# Side-chain changes in a minibinder against a bacterial PIN domain protein

The target was a bacterial PIN domain-containing protein. The site comprised helical surfaces and adjoining loops, approached by helices 3 and 4 of a 77-residue minibinder. All structures and effects came from computation, and none was measured experimentally.

Target sequence: MRYLLDTHAILWWRQDDPRLPHRIDALLQSTENEILFSQVSLWEIAIKRSLGKLKLEGSLEEFVDGLRNEQGFVMLPLDVSHFTRLETLPYHHGDPFDRLLIAQAMEIGAIAVTDDAAWKKYRVKTRW

Starting binder: SAIEELLRRLMEALEGGEDPEEVLRILEELEEVSPDDRKILIFARNAKMMIRRAVKRKDPEYLREDYEIVREDVKRL

Modelled complex:
């Protein structure tokens, strides 16, 4: 199965935060699944760190390297098709980062790993 | 091969419900003998993280579930 993490899921998984259900933690670590994380989430993390609103040990480069090379997660780059889908995306969610993540999930047909109920208003399968 | 023997030992330990310290030791050996095998390295690292987190949380039901997941992942190697 192909899964796309929202930004909070990435952070909670990395931090071993108990707010991430064990079944989700296990899903992300099974080699059965292709786990994707978006450049949109990197952008959000970078902004929040620059504002002092998010603390992350080590550099962003180290964080990304761990996801990709230690855990085998796949980085999803931004593509023009994600933005064209965003242009027609209904405004059920106001957060620009989440809106673009939703557009990416819809475009590639990925299951979103998120506890945000607003995602259920879109044609995106979710898991939590 | 060393890899095949370690995977066999790993399956036996998982099926037998062995202590997680023994399972973790086998996974560490697997990494040591396969430094250039990306598929095995990712498997072993994810399996170790999953098991260590279950042990830290002191939840034997999660540990049992994790052993089942790891057994299924071995079959895909």
């Amino acid at each position: 199965m192909r899964y796309l993490l929202d930004t909070h899921a990435i952070l909670w998984w990395r931090q071993d935060d108990p707010r991430l259900p064990h079944r989700i933690d296990a899903l992300l670590q099974s080699t059965e699944n292709e786990i994707l994380f978006s450049q949109v989430s990197l952008w959000e993390i970078a902004i929040k760190r620059s504002l002092g609103k998010l603390k992350l040990e080590g550099s962003l480069e180290e964080f990304v390297d761990g996801l990709r090379n230690e855990q085998g997660f796949v980085m999803l780059p931004l593509d023009v098709s994600h933005f064209t889908r965003l242009e027609t995306l209904p405004y059920h969610h106001g957060d620009p980062f989440d809106r673009l993540l939703i557009a990416q999930a819809m475009e590639i047909g990925a299951i979103a790993v998120t506890d945000d109920a607003a995602w259920k208003k879109y044609r995106v399968k979710t898991r939590w | 091969s060393a890899i095949e023997e370690l995977l066999r030992r790993l399956m036996e330990a998982l099926e037998g419900g062995e202590d997680p310290e023994e399972v973790l030791r086998i996974l560490e050996e697997l990494e040591e003998v396969s430094p250039d095998d990306r598929k095995i390295l990712i498997f072993a690292r994810n399996a170790k993280m999953m098991i260590r987190r279950a042990v830290k949380r002191k939840d034997p039901e999660y540990l049992r579930e994790d052993y089942e997941i790891v057994r299924e992942d071995v079959k895909r190697l």

Each variant was built on, and compared with, the baseline, meaning the best design up to that point. All changes were made in the binder.

## The polar rim and the surface around target Gln29

D73T/R76L changed two helix 4 residues: Asp73, which hydrogen-bonded to target Ser30 and Thr31, and Arg76, which lay against target Glu32. The predicted outcome for engagement of the target was a large loss, and the binder could not be placed reliably. Removing both charges may have left this polar loop without suitable partners.

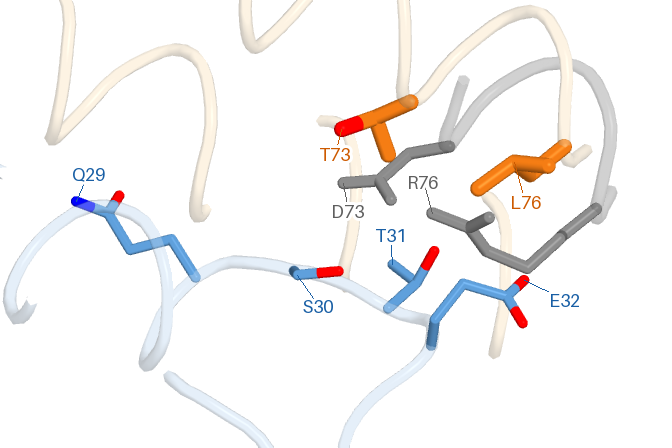
D73T/R76L beside target Ser30, Thr31 and Glu32, with old side chains gray, new ones orange and target residues blue. The close-ups each come from a single predicted structure, whose polar contacts are dashed; the text counts only contacts that most of the models share.

M50Q/E65K replaced Met50, which rested on target Gln29, and Glu65, which grazed target His22. Due to these changes, the modelled interaction was severely undermined, leaving no dependable pose. A more polar residue at 50 or the charge reversal at 65 could have been responsible.

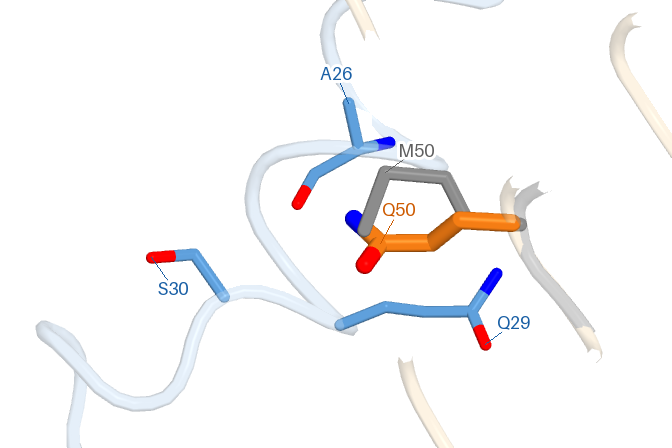
M50Q near target Ala26, Gln29 and Ser30, overlaid on the baseline pose.

In R45M/D66P, the original Arg45 hydrogen-bonded to the backbone of target Asn69 and contacted Glu70, while Asp66 bonded to target His22. The predicted effect was much weaker binding, with an uncertain placement. Methionine cannot donate arginine's hydrogen bond, and proline probably distorted helix 4.

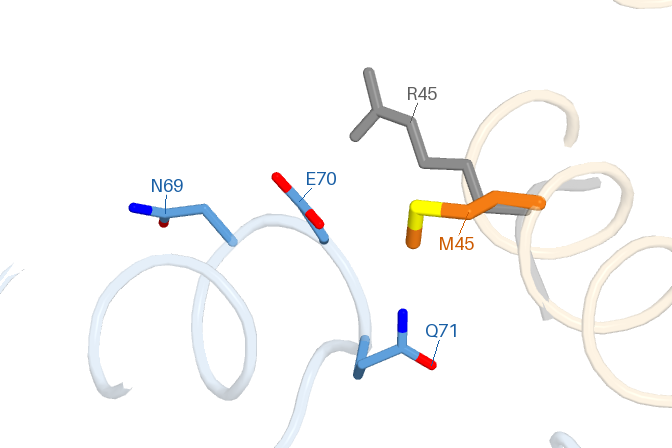
R45M beside target Asn69, Glu70 and Gln71.

## The acidic patch around target Asp16

R53Q/R57Y exchanged two arginines that formed salt bridges with target Asp16. Arg53 also reached target Asp25 and the Trp13 backbone, and Arg57 bonded to target His22. The computed outcome was a large loss, without a credible complex. Neutral side chains presumably could not replace the charge pairing.

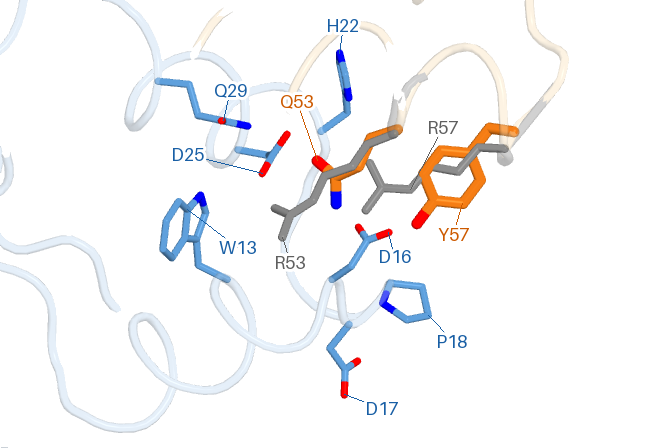
R53Q/R57Y near target Trp13, Asp16, His22 and Asp25, overlaid on the baseline pose.

## The target's Asn69–Gly72 segment and the helix 4 contacts

N46T/R76Y altered Asn46, which lay against target Gln29 and Gln71 and bonded to the Gln71 backbone, and Arg76, the neighbor of target Glu32. The predicted interaction was badly undermined, and no clear arrangement emerged. Threonine may have misplaced the hydrogen bond, while tyrosine offered the glutamate no countercharge.

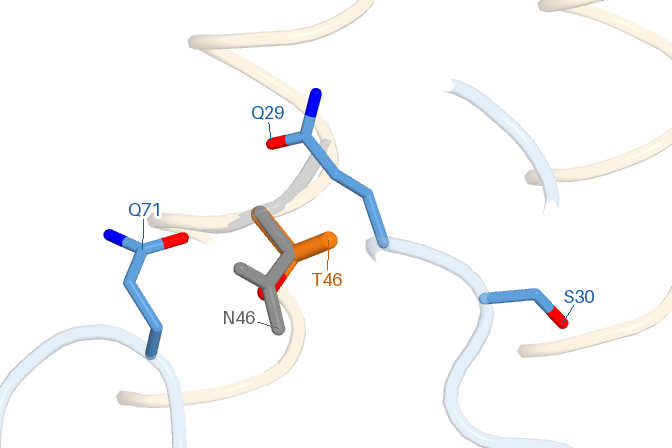
N46T near target Gln29 and Gln71, overlaid on the baseline pose.

I42H/Y62Q/D73T replaced Ile42 against target Gly72, Tyr62 against target His22 and Asp73 at target Ser30 and Thr31. Binding was expected to become much weaker, and the pose was unreliable. D73T had now appeared in two unfavorable variants, though never alone.

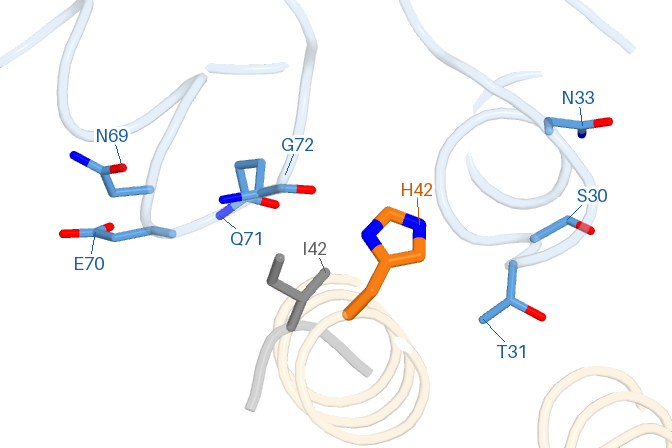
I42H beside target Glu70, Gln71 and Gly72.

I42V/R45E changed the residues covering target Gly72 and bonding to the target Asn69 backbone, respectively. The predicted outcome was a large loss, with no settled position for the binder. Glutamate lacked a hydrogen-bond donor and was probably repelled by target Glu70.

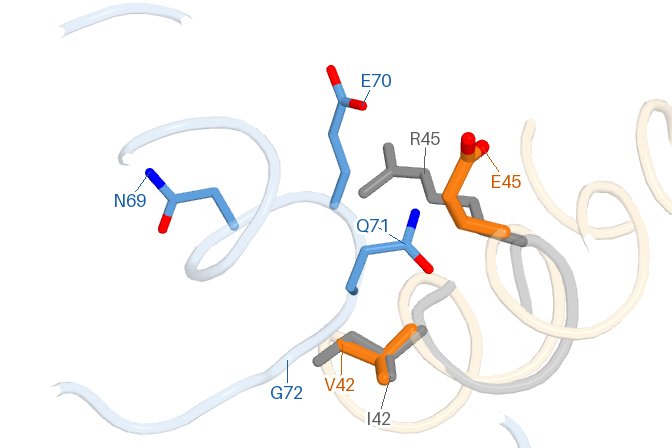
I42V/R45E beside target Asn69, Glu70 and Gly72.

I42V/Y62W/R76H altered the contacts of Ile42, Tyr62 and Arg76 with target Gly72, His22 and Glu32, respectively. The modelled interaction was strongly undermined, and the placement was doubtful. Tryptophan may have crowded target His22, and histidine lacked arginine's reach and dependable charge.

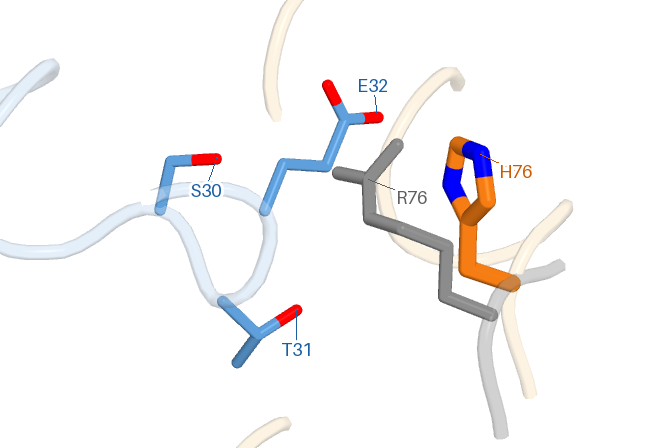
R76H beside target Ser30, Thr31 and Glu32.

## The center and edges of the binding face

N46Q/M50L changed two residues that lay on target Gln29, of which Asn46 also bonded to the target Gln71 backbone. Predicted binding became much weaker, with no trustworthy pose. Although both changes were conservative, a longer amide or a differently branched hydrocarbon may have fitted this surface poorly.

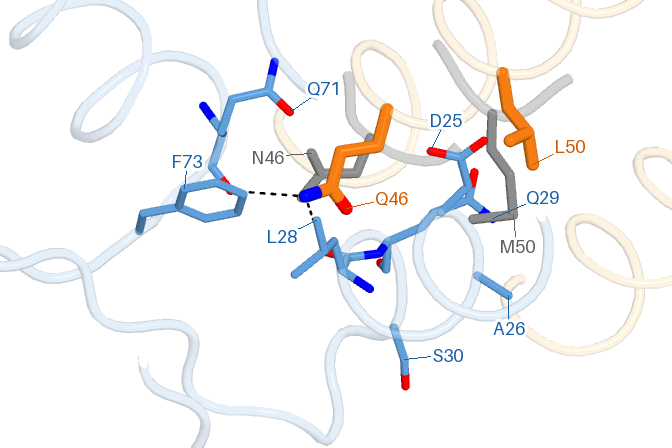
N46Q/M50L near target Ala26, Gln29 and Gln71.

R38W/R57K/D73E replaced Arg38, bonded to the backbone of target Arg68; Arg57, paired with target Asp16; and Asp73, bonded to target Ser30 and Thr31. The computed outcome was a large loss, and the docking was unresolved. Positions 57 and 73 kept their charges, so either their geometry or the loss of Arg38 probably mattered.

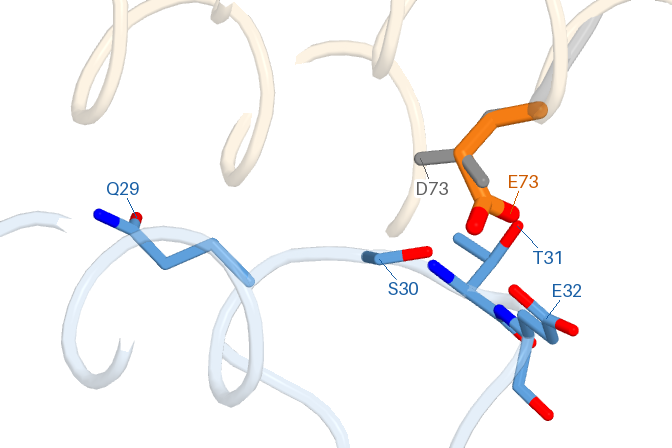
D73E near target Ser30, Thr31 and Glu32, overlaid on the baseline pose.

Y62A/I69V shortened Tyr62, which contacted target His22, and Ile69, which contacted target Ser30. Due to this pair, the predicted interaction was reinforced, and the variant became the baseline. Both smaller residues kept their partners. Binder Asn46 gained a hydrogen bond to the target Gln29 backbone, while binder Arg57 bonded to the target Asp16 backbone and met Pro18. Less bulk on helix 4 may have let the binder settle more favorably, although the two changes were not separated.

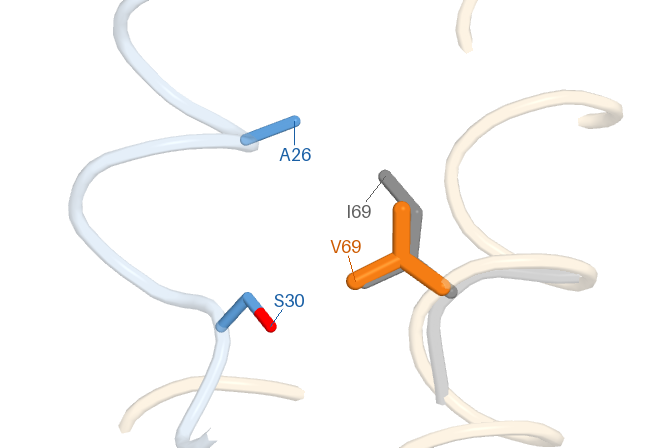
I69V beside target Ala26 and Ser30.

## The surface around target Trp13 and Asp25

I42L/R53N/R57V changed Ile42, over target Gly72, and both arginines paired with target Asp16. Arg53 also engaged target Trp13 and Asp25, and Arg57 touched target Pro18. Binding was predicted to become much weaker, and the binder had no well-defined position. As with R53Q/R57Y, the loss of positive charge at the acidic patch was a plausible cause.

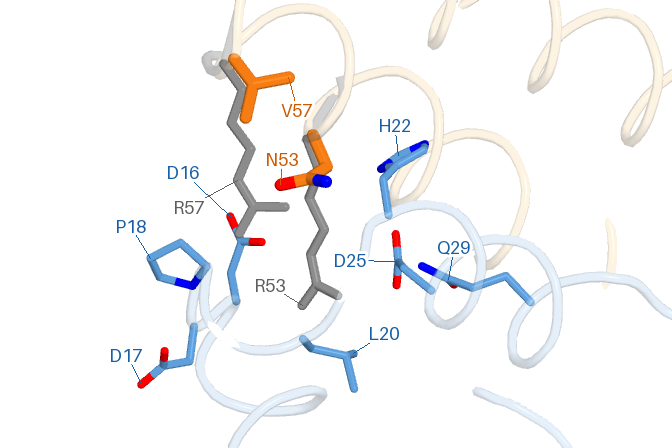
R53N/R57V near target Asp16, Pro18 and Asp25, overlaid on the baseline pose.

M50V/K58G/D66S replaced Met50, then against target Ala26 and Gln29; Lys58, a loop residue without a lasting target contact; and Asp66, bonded to target His22. The predicted outcome was a large improvement, and all three changes entered the baseline.

Val50 nestled against target Trp13, Asp25 and Gln29, and Ser66 hydrogen-bonded to target Gln29 through both side chain and backbone. Gly58 stayed clear of the target. Binder Ile42 and Asn46 gained contacts with target Gln71, and binder Arg53 with target Trp13. In exchange, the binder lost Met49's contact with target Gln29, Asn46's bond to that residue's backbone and Asp73's bond to target Ser30. Compact side chains at 50 and 66 may have accommodated target Gln29 better, which would also fit the earlier results with glutamine and leucine at 50. No single change could be credited.

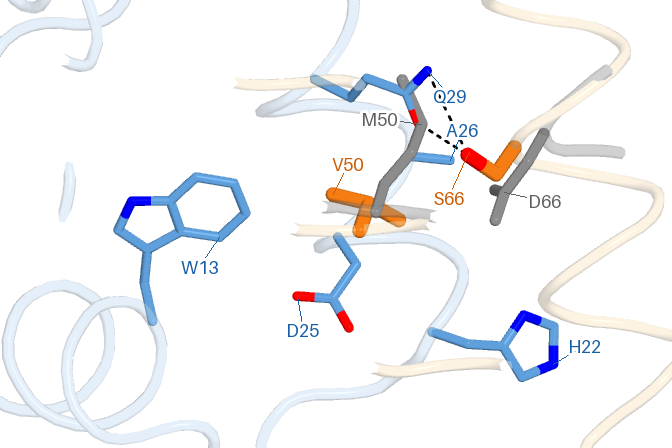
M50V/D66S among target Trp13, His22, Asp25 and Gln29.

M49V/E72G changed Met49, which rested on target Trp13, and Glu72, which had no persistent partner on the target. The modelled interaction was greatly undermined. Val49 touched target Gln29 instead, binder Val50 also left target Trp13, and binder Ile42 and Asn46 lost their recent gains at target Gln71. New contacts from binder Arg57 to target Leu20 and His22 did not compensate. Valine was probably too short to reach the indole ring, and glycine may have destabilized helix 4.

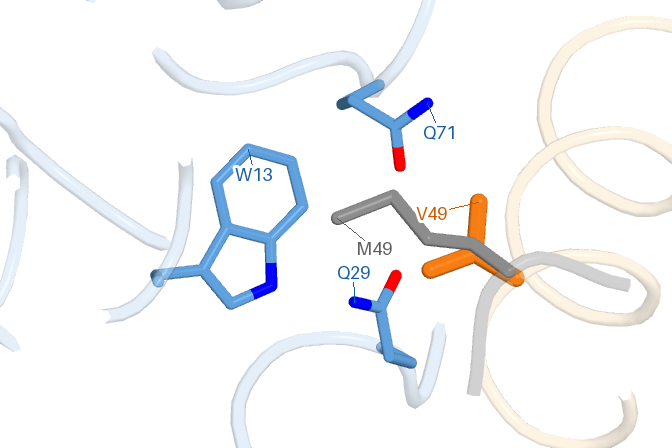
M49V near target Trp13, Gln29 and Gln71.

## The margins near target Thr31, His22 and Glu70

F43I/K75R replaced Phe43, which only brushed target Thr31, and Lys75, which made no regular target contact. Predicted binding became much weaker, and the pose was uncertain. The contacts did not explain this result.

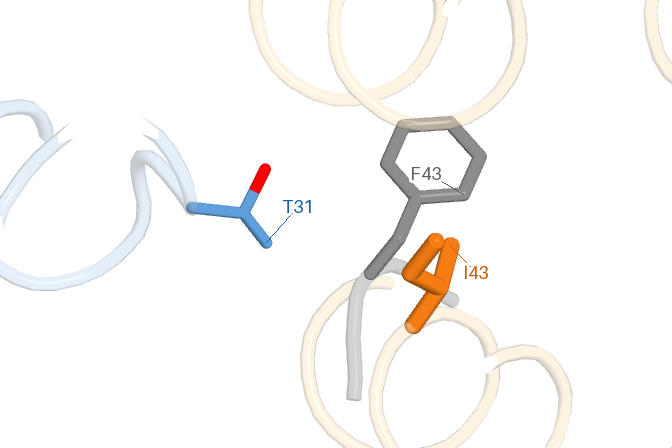
F43I beside target Thr31.

S66A/D73N changed Ser66, bonded to target Gln29, and Asp73, which lay against target Ser30 and bonded to Thr31. The computed outcome was a large loss. Ala66 lost steady contact with the target, whereas Asn73 kept its bonds to target Thr31 and added one to the Gln29 backbone. Binder Asn46 traded its backbone bond from target Gln71 to Gln29. Removal of the serine hydroxyl was a plausible cause, though the lost charge at 73 may have contributed.

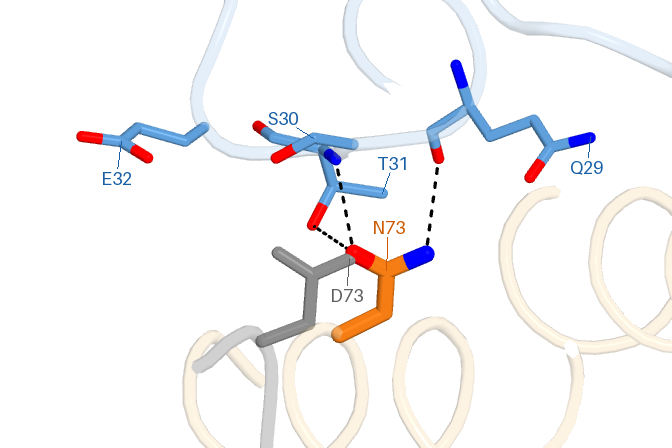
D73N beside target Gln29, Ser30 and Thr31.

F43I/K48I changed Phe43, at the fringe of target Thr31, and Lys48, which had no stable target contact. The predicted interaction was essentially undisturbed, and the baseline was kept. Ile43 still only skimmed target Thr31, and Ile48 found no partner. This tolerance suggested that the loss with F43I/K75R involved K75R or that particular combination.

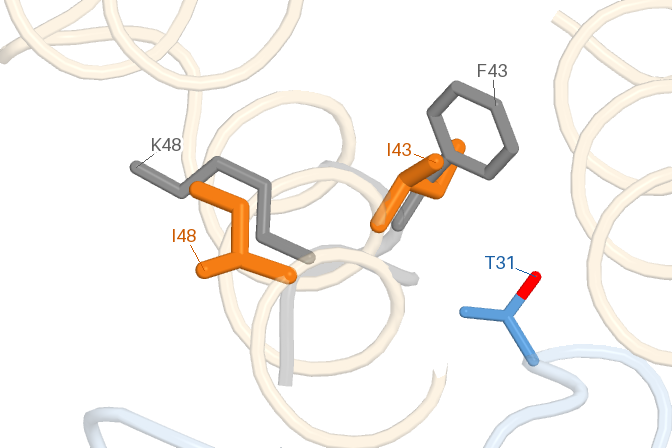
F43I/K48I, with target Thr31 shown.

R45F/A62G/E65N replaced Arg45, at target Asn69 and Glu70; Ala62, against target His22; and Glu65, which by then bonded to target His22 and touched Ala26. Binding was expected to become much weaker, and no reliable complex was obtained. Phenylalanine, like methionine and glutamate before it, could not supply arginine's hydrogen bond, and the shorter residues at 62 and 65 may have uncovered target His22.

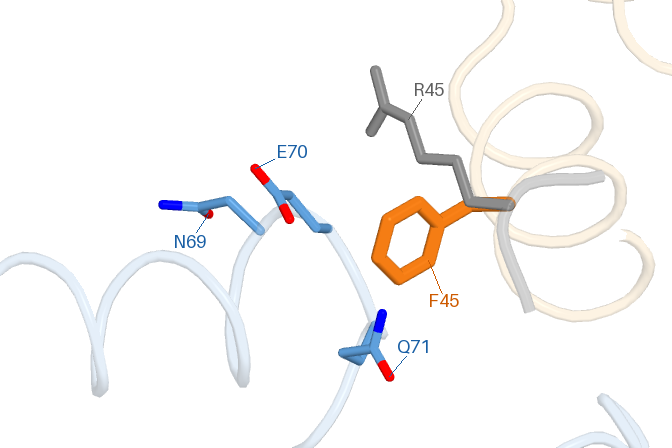
R45F near target Asn69, Glu70 and Gln71, overlaid on the baseline pose.

## The resulting interface

The best design carried M50V/K58G/Y62A/D66S/I69V. It had a confidently modelled interface and was predicted to engage the target far better than the starting binder.

Final binder: SAIEELLRRLMEALEGGEDPEEVLRILEELEEVSPDDRKILIFARNAKMVIRRAVKRGDPEALRESYEVVREDVKRL

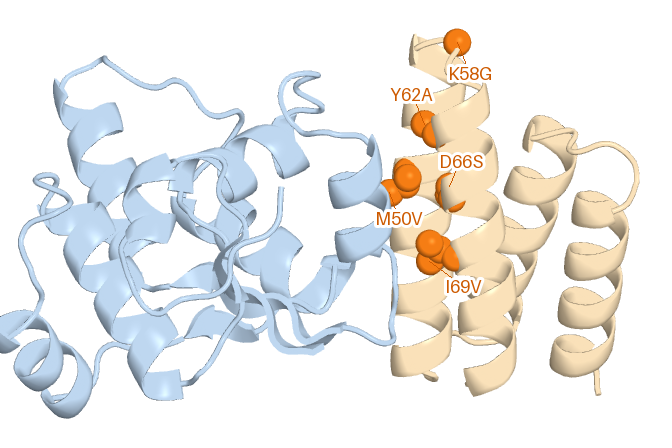
The final complex, with the target pale blue, the binder pale orange and side chains that differ from the start as orange spheres.

The predictions favored a compact center surrounded by polar contacts. On helix 3, this meant binder Arg53 and Arg57 against target Asp16 and Asp25, supported by Lys56 at Asp16, and a long Met49 beside a small Val50 over target Trp13. Binder Arg38, Arg45 and Asn46 supplied hydrogen bonds to the target backbone at Arg68, Asn69 and Gln71, with Ile42 covering target Gly72.

On helix 4, the predictions favored small residues: Ala62 at target His22, Val69 at target Ser30, and Ser66 with a hydroxyl for target Gln29. Charged residues completed the rim, with binder Glu65 at target His22, Asp73 at target Thr31 and Arg76 at target Glu32.

The predictions argued against replacing these arginines, altering the length or polarity of binder Asn46 and Asp73, putting bulk at 50 or 62, and placing proline or glycine within helix 4. Because every variant combined changes, these preferences remained inferences at the level of individual residues.